# Minibinder variants against Haemophilus influenzae Peptidase E

Target sequence: MKNMLLLSSSKYKNTGYLEHTIPWLQNFLADYRGKTIAFVPYAGVSRTFDEYEKTVQNALSDLGMNIVSVHRGKQHRDIIEQADVIAIGGGNTFCLLKQLYEHNLIDIIREKVNNGTPYFGWSAGANVAGSSIMTTNDMPITYPPSFQALQLFPHQINPHFISGKMQGHNGESREERLAEFLLVNPTALVYALPEGSALHIQNGMGNRIGRKSYFVLQ

Starting binder sequence: HEEVLREALRFLLSFLDEEDARRLISAARVSGFSAADVEHRGRRYRVELRRRERDGQLVIAIRVRDEHGRVLRERIFRNA

Structure prediction before any mutation:
């Protein structure tokens, strides 16, 4: 059955990159010490995939696992096929989804996760696990062939959710933007994840991880 | 409206910290609905908030459901 950990952000308050997630990932992957994580770096835009892979390897070194980015494979899907765990990193969600389609990773990731391979992702990697990328906060700096995402979780994800308006901010609030989405898509549910929150999905049921809540909007 | 919001917040503090309780209330401001999942003594609950304004009156209804969807508590907050 599906086992997934969706993380709103790579940082929380004054912590380092992925630092706040380490205790949650250690528990989520308790039986996977010594195993291999296939890392999908495609959301990374302003740094090379080699650099992104190294950053993630360093940040998650306490897991005691091997981390290999898919770009190391002659075919990227070969790395996914052989993996014990799948991780998808943050960055730009449109760039991420475009490359997931270009490298034909959508179907193999679905197959692996549906057969029990653990999945975790942060920011764009959390968003893409849902029905579509339509509730991302990211600028659409490129266009994938479809907005349909991995559909590992049959609902929408909004990472980096901010409640209310910040002082001096004149644009629409996040609630207002998500409400517009829901008016156009009235059967959808949006799981809004503030920074520092995480959503654990097991047997189709979502649960809070840590002390900060995610919110379900409809 | 301030009294309704304050009383709803006070009730939610039984389940959520103040920041998350305020977020739950605010998240329903435009669409009328928000929910959060919480754990208490090893059991999962869903706290649902419905919010609407009619004829200048703010009404907030909060339901707490167990993991099987059964409503365990319901409170309605409105001005007298």
């Amino acid at each position: 059955m599906k086992n997934m950990l969706l993380l709103s952000s790579s940082k929380y308050k004054n912590t380092g990159y992925l630092e706040h997630t380490i205790p949650w990932l250690q528990n989520f992957l308790a039986d996977y010490r010594g195993k291999t994580i296939a890392f999908v770096p495609y959301a990374g835009v302003s740094r090379t995939f080699d650099e992104y892979e190294k950053t993630v390897q360093n940040a998650l070194s306490d897991l005691g696992m091997n981390i290999v980015s898919v770009h190391r494979g002659k075919q990227h899907r070969d790395i996914i096929e052989q993996a014990d765990v799948i991780a998808i990193g943050g960055g730009n969600t449109f760039c991420l989804l475009k490359q997931l389609y270009e490298h034909n990773l959508i179907d193999i990731i679905r197959e692996k996760v549906n057969n029990g391979t653990p999945y975790f992702g942060w920011s764009a990697g959390a968003n893409v696990a849902g029905s579509s990328i339509m509730t991302t906060n990211d600028m659409p700096i490129t266009y994938p062939p479809s907005f349909q995402a991995l559909q590992l979780f049959p609902h929408q994800i909004n990472p980096h959710f901010i409640s209310g308006k910040m002082q001096g901010h004149n644009g629409e609030s996040r609630e207002e933007r998500l409400a517009e989405f829901l008016l156009v898509n009235p059967t959808a549910l949006v799981y809004a994840l503030p920074e520092g929150s995480a959503l654990h999905i097991q047997n189709g049921m979502g649960n809070r991880i840590g002390r900060k809540s995610y919110f379900v909007l409809q | 409206h301030e009294e309704v919001l304050r009383e709803a917040l006070r009730f939610l503090l039984s389940f959520l910290d103040e920041e998350d309780a305020r977020r739950l209330i605010s998240a329903a401001r435009v669409s009328g609905f928000s929910a959060a999942d919480v754990e208490h003594r090893g059991r999962r609950y869903r706290v649902e908030l419905r919010r609407r304004e009619r004829d200048g009156q703010l009404v907030i209804a909060i339901r707490v459901r167990d993991e099987h969807g059964r409503v365990l508590r319901e409170r309605i907050f409105r001005n007298a």

The site on Peptidase E combines a strand (Y214 to L217), nearby loop residues (F161, S163, P194, K212, S213 and Q218) and a helix bearing E175, E176 and A179. The 80-residue binder pairs its strand 1 with the target strand and lays its helix 2 across the adjoining surface. Below, residues numbered up to 80 are the binder's, and all higher numbers are the target's.

All structures and outcomes here are computed predictions, not laboratory measurements. Each mutant is compared with the parent, the best design up to that point.

## F33K/V38S/R44N

In strand 1, F33 rests against Q218 and V38 grazes R208, while R44 in strand 2 contacts M205 and hydrogen-bonds to G206 and N207. The mutant is far inferior by the score. It has no reliable placement on the target, so the loss cannot be traced to any one contact.

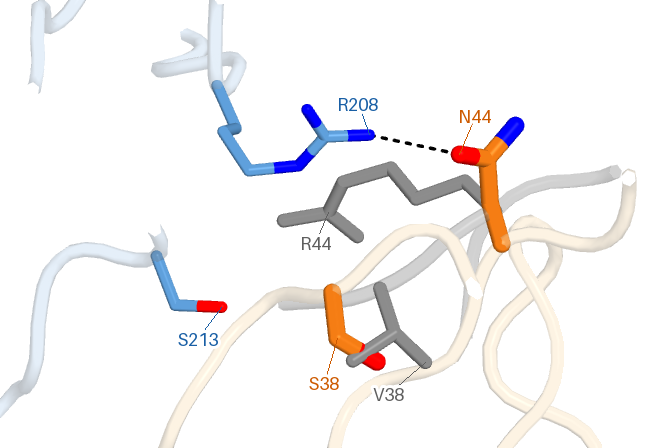
R44N and V38S near R208 and S213, with the parent overlaid on the new pose (old side chains gray, new orange, target blue). Throughout, dashed lines are the polar contacts of just the one model drawn; the text counts only contacts that most of the models share.

## A27L/A36W/R44N

A27 in helix 2 lightly contacts F161, E175 and L217, A36 sits against F215, and R44 reaches M205 through N207. These replacements are predicted to diminish binding greatly, and no dependable complex emerges. Tryptophan may crowd F215, or R44N, shared with the previous mutant, may be responsible.

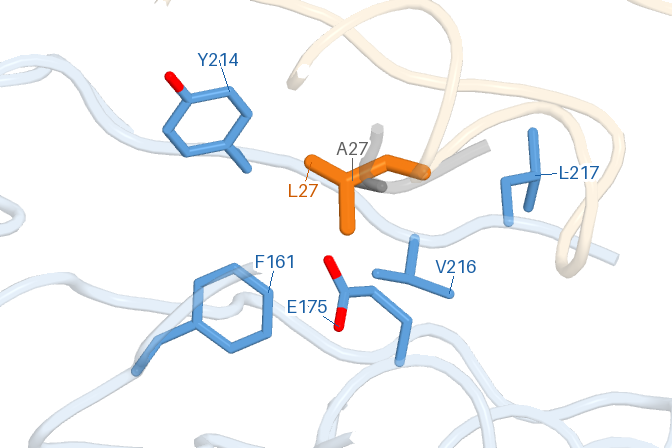
A27L with F161, E175, Y214, V216 and L217.

## S26T/V30N/S34Y

S26 hydrogen-bonds to S163 and E175, V30 lies against the target helix, and S34 skims V216 and L217. By the score, the result is far inferior. The binding geometry is uncertain, leaving no contacts to explain why.

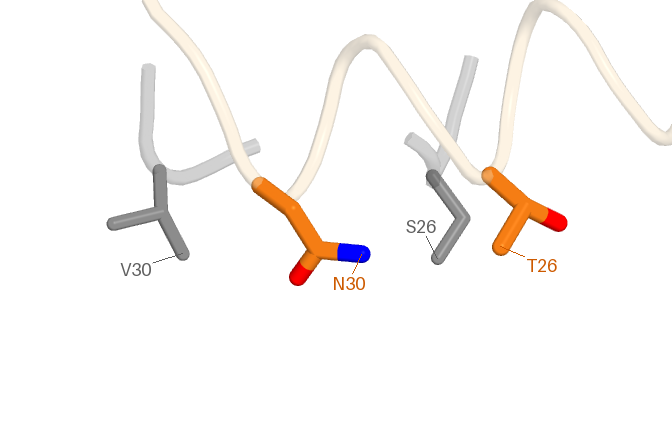
V30N and S26T, with the parent overlaid on the new pose and no target residue near enough to draw.

## L24V/S26N/A27N

Along helix 2, L24 meets F215, S26 bonds to S163 and E175, and A27 lies near F161 and L217. Binding is predicted to diminish sharply. V24 still meets F215, N26 bonds only to E175, and N27 presses on L217, while D17 and D20 lose their salt bridges to K212. A polar amide may suit the largely hydrophobic surroundings of position 27 poorly.

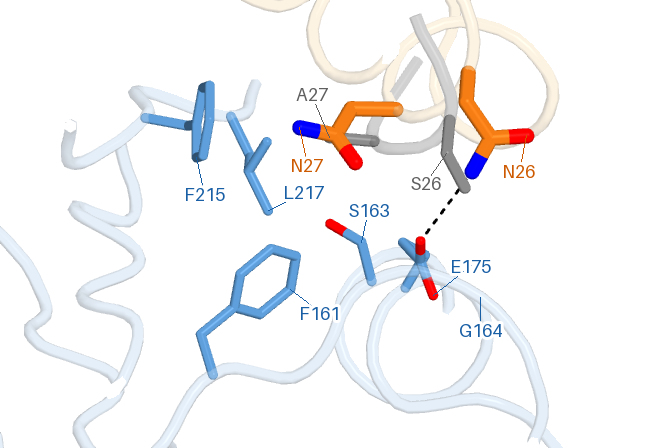
A27N and S26N among F161, S163, E175, F215 and L217.

## F33Y/A35S/V59I

F33 touches Q218, A35 pairs its backbone with V216, and V59 in strand 3 has no lasting target contact. This combination is far inferior by the score. S35 keeps the pairing and Y33 adds a backbone bond to Q218, but the D17 and D20 bridges to K212 disappear. The contacts do not clearly explain so large a drop.

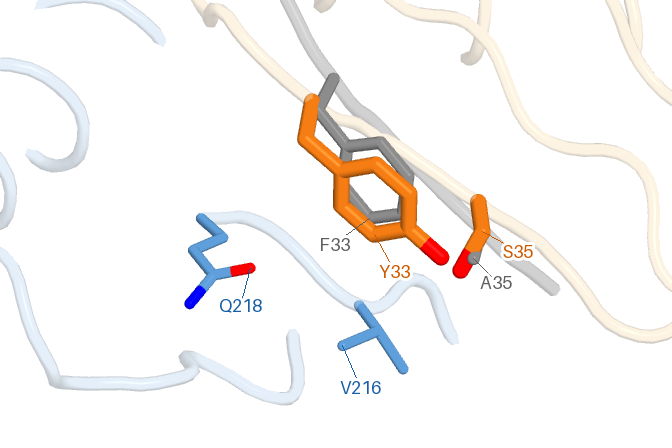
F33Y and A35S beside V216 and Q218.

## R23M/S31V/S34V

R23 lies against S163, P194 and F215, close to the like-charged K212. S31, in a loop, brushes A179 and Q218, and S34 brushes V216 and L217. The mutant is predicted to boost binding and becomes the parent.

M23 retains S163 and F215, V31 packs against A179 and L217, and V34 also meets L217. G32 and F33 gain backbone bonds to Q218, although D17 and D20 release K212. Added nonpolar contact and longer strand pairing probably help, but no replacement can be credited alone.

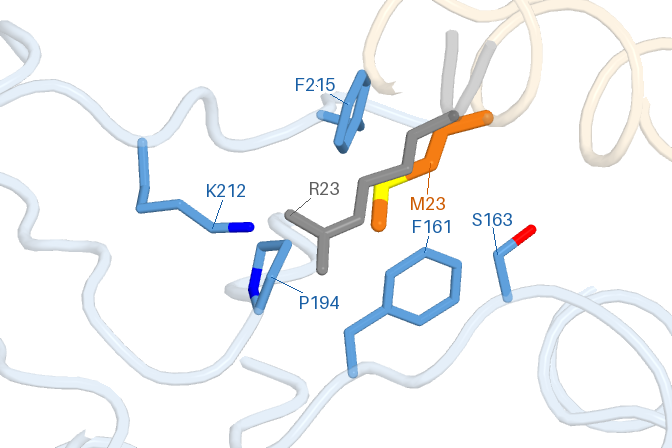
R23M with F161, S163, P194, K212 and F215.

## V30E/V34S/A35S

V30 contacts E175, E176 and A179, V34 contacts L217, and A35 pairs with V216. The score is essentially unchanged, and the parent stays. E30 sits near the like-charged E176, S34 makes only glancing contact, and V31 shifts from L217 to L182. The backbone pairing survives in S35, which may explain the tolerance.

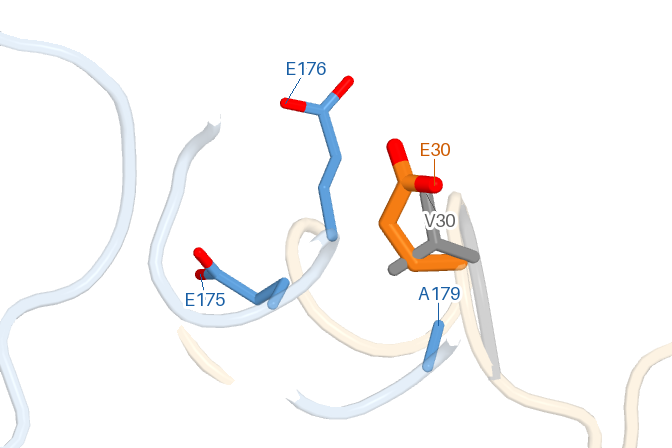
V30E beside E175, E176 and A179.

## D37I

D37, in strand 1, hydrogen-bonds to R208 through its backbone. The replacement is predicted to boost binding slightly and is carried forward. I37 pairs its backbone with Y214 and packs against that residue, while E39 loses a salt bridge to R208. A branched, strand-favoring side chain plausibly fits a little better beside the tyrosine than aspartate does.

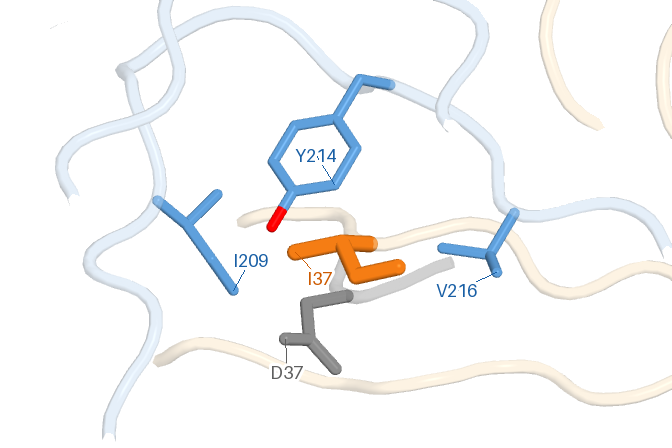
D37I with I209, Y214 and V216.

## S26N/G32S/F33I

S26 bonds to E175, while G32 and F33 both make backbone bonds to Q218. The mutant scores about level with the parent and is not kept. N26 switches to S163, and both Q218 bonds persist, presumably because they need no particular side chain. I37 loses Y214, perhaps offset by the returning bridge between E39 and R208.

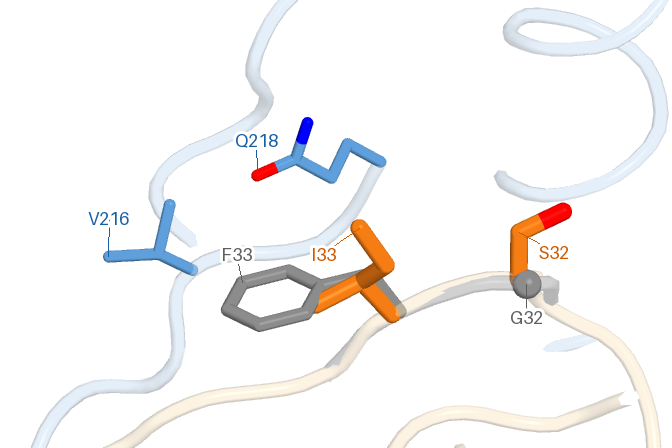
F33I and G32S beside V216 and Q218.

## V4L/M23K/I37E

V4 in helix 1 has no stable target contact, M23 covers F161, S163 and F215, and I37 pairs with Y214. Predicted binding hardly moves, so the parent remains. K23 keeps S163 and F215 despite the nearby K212, and both E37 and E39 engage R208. Either positive charge at position 23 costs little, or the new polar contacts compensate.

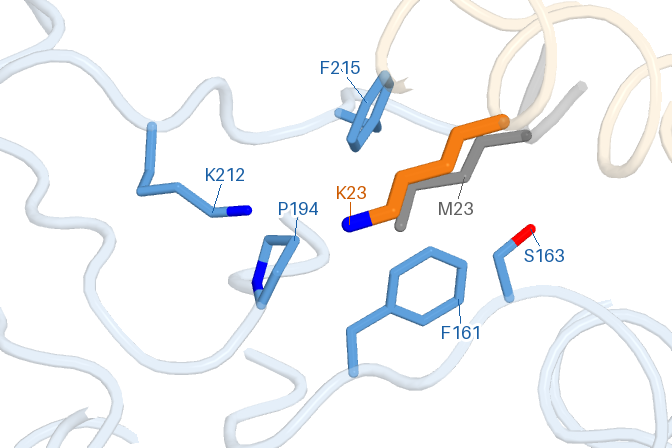
M23K with F161, S163, P194, K212 and F215.

## E19W/G32S/V38Q

E19 in helix 2 forms a salt bridge with K212, G32 bonds to the Q218 backbone, and V38 grazes S213. Together the replacements are predicted to diminish binding greatly. W19 lies against P194 and K212, S32 bonds to Q218, and Q38 bonds to S213. Since G32S is tolerated in an earlier mutant, the lost charge pair is a reasonable suspect, though V38Q may contribute.

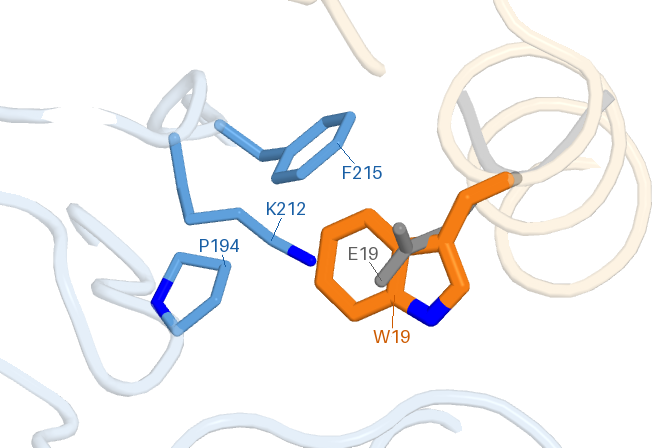
E19W near P194, K212 and F215.

## F33V/A36I/I37V

Along strand 1, F33 meets Q218, A36 meets F215, and I37 meets Y214. The score shows no real difference, and the parent is retained. V33 preserves the Q218 contacts, I36 reaches S213 as well as F215, and V37 gives up Y214. Modest gains and losses in packing may cancel.

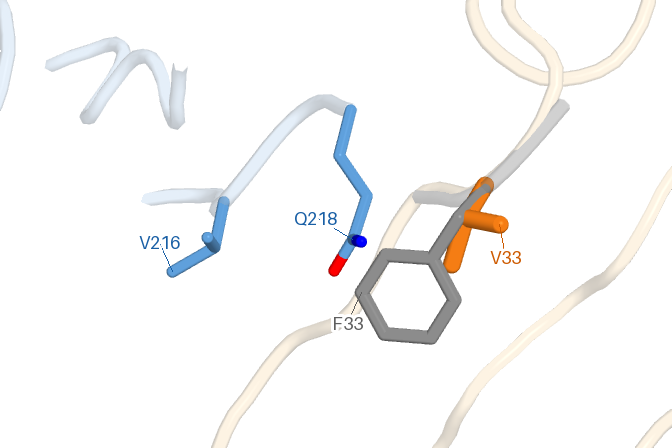
F33V beside V216 and Q218.

## V34L/A36L/R46L

V34 rests on L217 and A36 on F215, while R46 in strand 2 just reaches V216. This mutant is far inferior by the score. L36 still touches F215, but L34 loosens from L217, L46 has no persistent contact, and the backbone bonds from G32 to Q218 and I37 to Y214 vanish. The two strand 1 leucines may fit the paired strands less well than small or β-branched residues, though R46L is not ruled out.

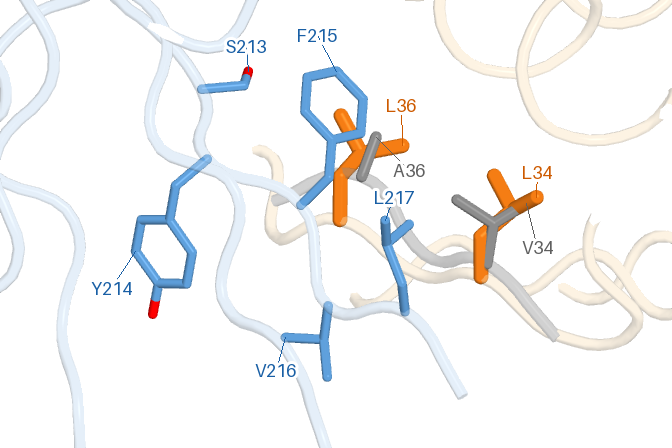
A36L and V34L along target residues S213 to L217.

## F33K

F33 leans on Q218 and shares a backbone bond with it. Lysine leaves predicted binding about the same and is not adopted here. K33 makes both contacts, while G32 loses its Q218 bond and E39 regains R208. The aromatic ring appears dispensable.

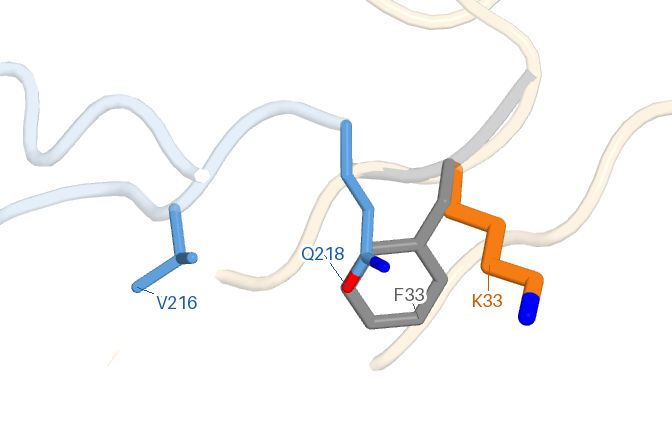
F33K beside V216 and Q218.

## D20L

D20, in helix 2, hydrogen-bonds to S213. This single replacement is predicted to diminish binding severely. L20 packs against F215 but cannot make the side-chain hydrogen bond. The polar spot by K212 and S213 seems to need a polar partner, for which extra hydrophobic contact is no substitute.

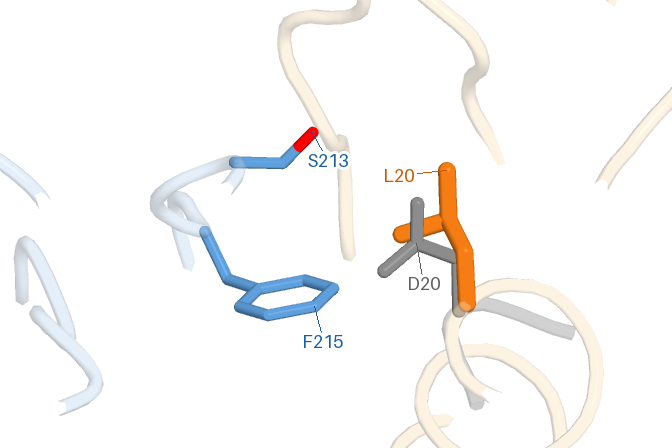
D20L with S213 and F215.

## A27I/F33K/V38S

A27 only grazes E175, F33 pairs with Q218, and V38 skims S213. The mutant is superior by the score and becomes the parent.

I27 reaches F161, F215 and L217, K33 keeps the Q218 contacts, and S38 stays peripheral. D20 also recovers its bridge to K212 and its bond to the S213 backbone. With F33K neutral alone, filling the hydrophobic patch at position 27 is the likeliest explanation, although its effect is not separated from that of V38S.

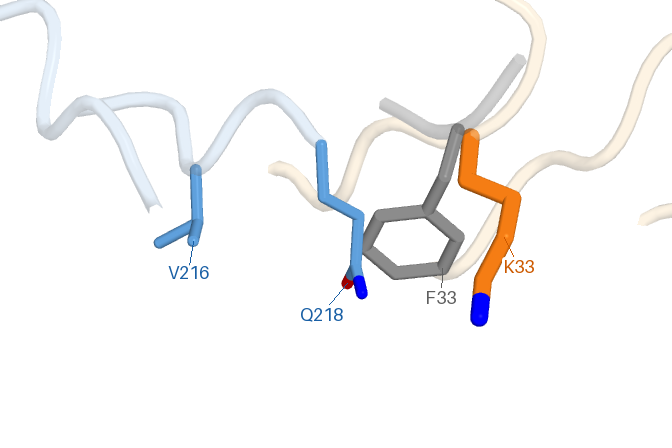
F33K in this mutant, with V216 and Q218.

## S26N/I37L/H40F

S26 bonds to E175, I37 contacts R208 and Y214, and H40 has no regular target partner. The outcome is a near tie by the score, leaving the parent in place. N26 bonds to S163, L37 maintains the Y214 pairing, and F40 remains unengaged. The mutant apparently trades similar interactions.

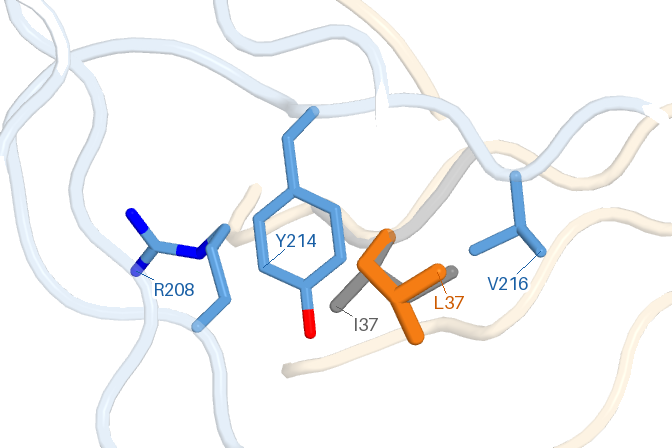
I37L with R208, Y214 and V216.

## M23V/V30T/V31R

M23 spans F161, S163, P194 and F215, V30 sits on the target helix, and V31 touches A179 and L217. The replacements are predicted to diminish binding and are dropped. V23 no longer reaches P194, T30 makes only faint contact, and R31 exchanges L217 for L182 and a bond to Q218. D20 also loses K212. Thinner hydrophobic packing is a plausible cause.

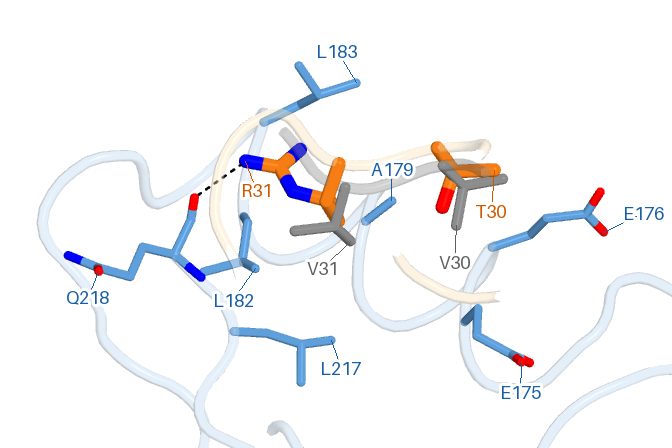
V31R and V30T with E175, E176, A179, L182, L217 and Q218.

## The best design: R23M/A27I/S31V/F33K/S34V/D37I/V38S

This design is far superior to the start by the score, and its interface is predicted with confidence.

Final sequence: HEEVLREALRFLLSFLDEEDARMLISIARVVGKVAAISEHRGRRYRVELRRRERDGQLVIAIRVRDEHGRVLRERIFRNA

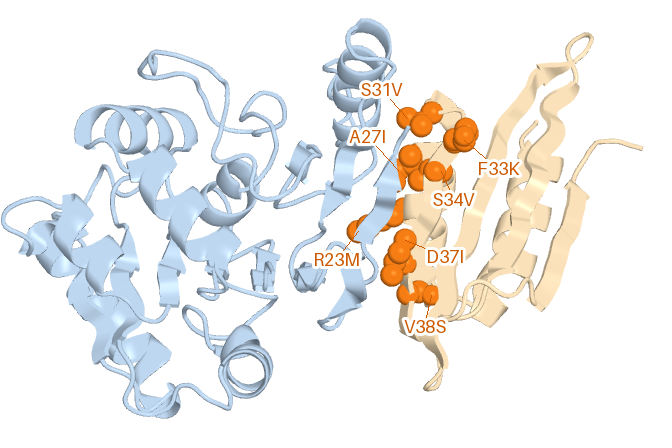
The final complex, with the target pale blue, the binder pale orange and the replaced side chains as orange spheres.

## What the target wants from a binder

The predictions favor nonpolar side chains over the target's F161, F215 and L217, supplied by M23, L24 and I27, with V30 and V31 extending the cover to A179. This evidence comes from combined replacements, and lysine at 23 and glutamate at 30 are each tolerated in one of them. Beside this patch, the predictions favor acidic residues at 19 and 20, facing K212 and S213. The case for D20 is the clearest.

Strand 1 contributes backbone pairing from positions 33, 35 and 37 to Q218, V216 and Y214. Position 33 accepts varied side chains, isoleucine has a slight edge over aspartate at 37, and small or β-branched residues suit 34 and 36.

The predictions argue against hydrophobic replacements for the acidic pair. Less certainly, because each comes with other changes, they also disfavor asparagine or leucine at 27, arginine at 31, leucine or large aromatics at 34 and 36, and asparagine in place of R44.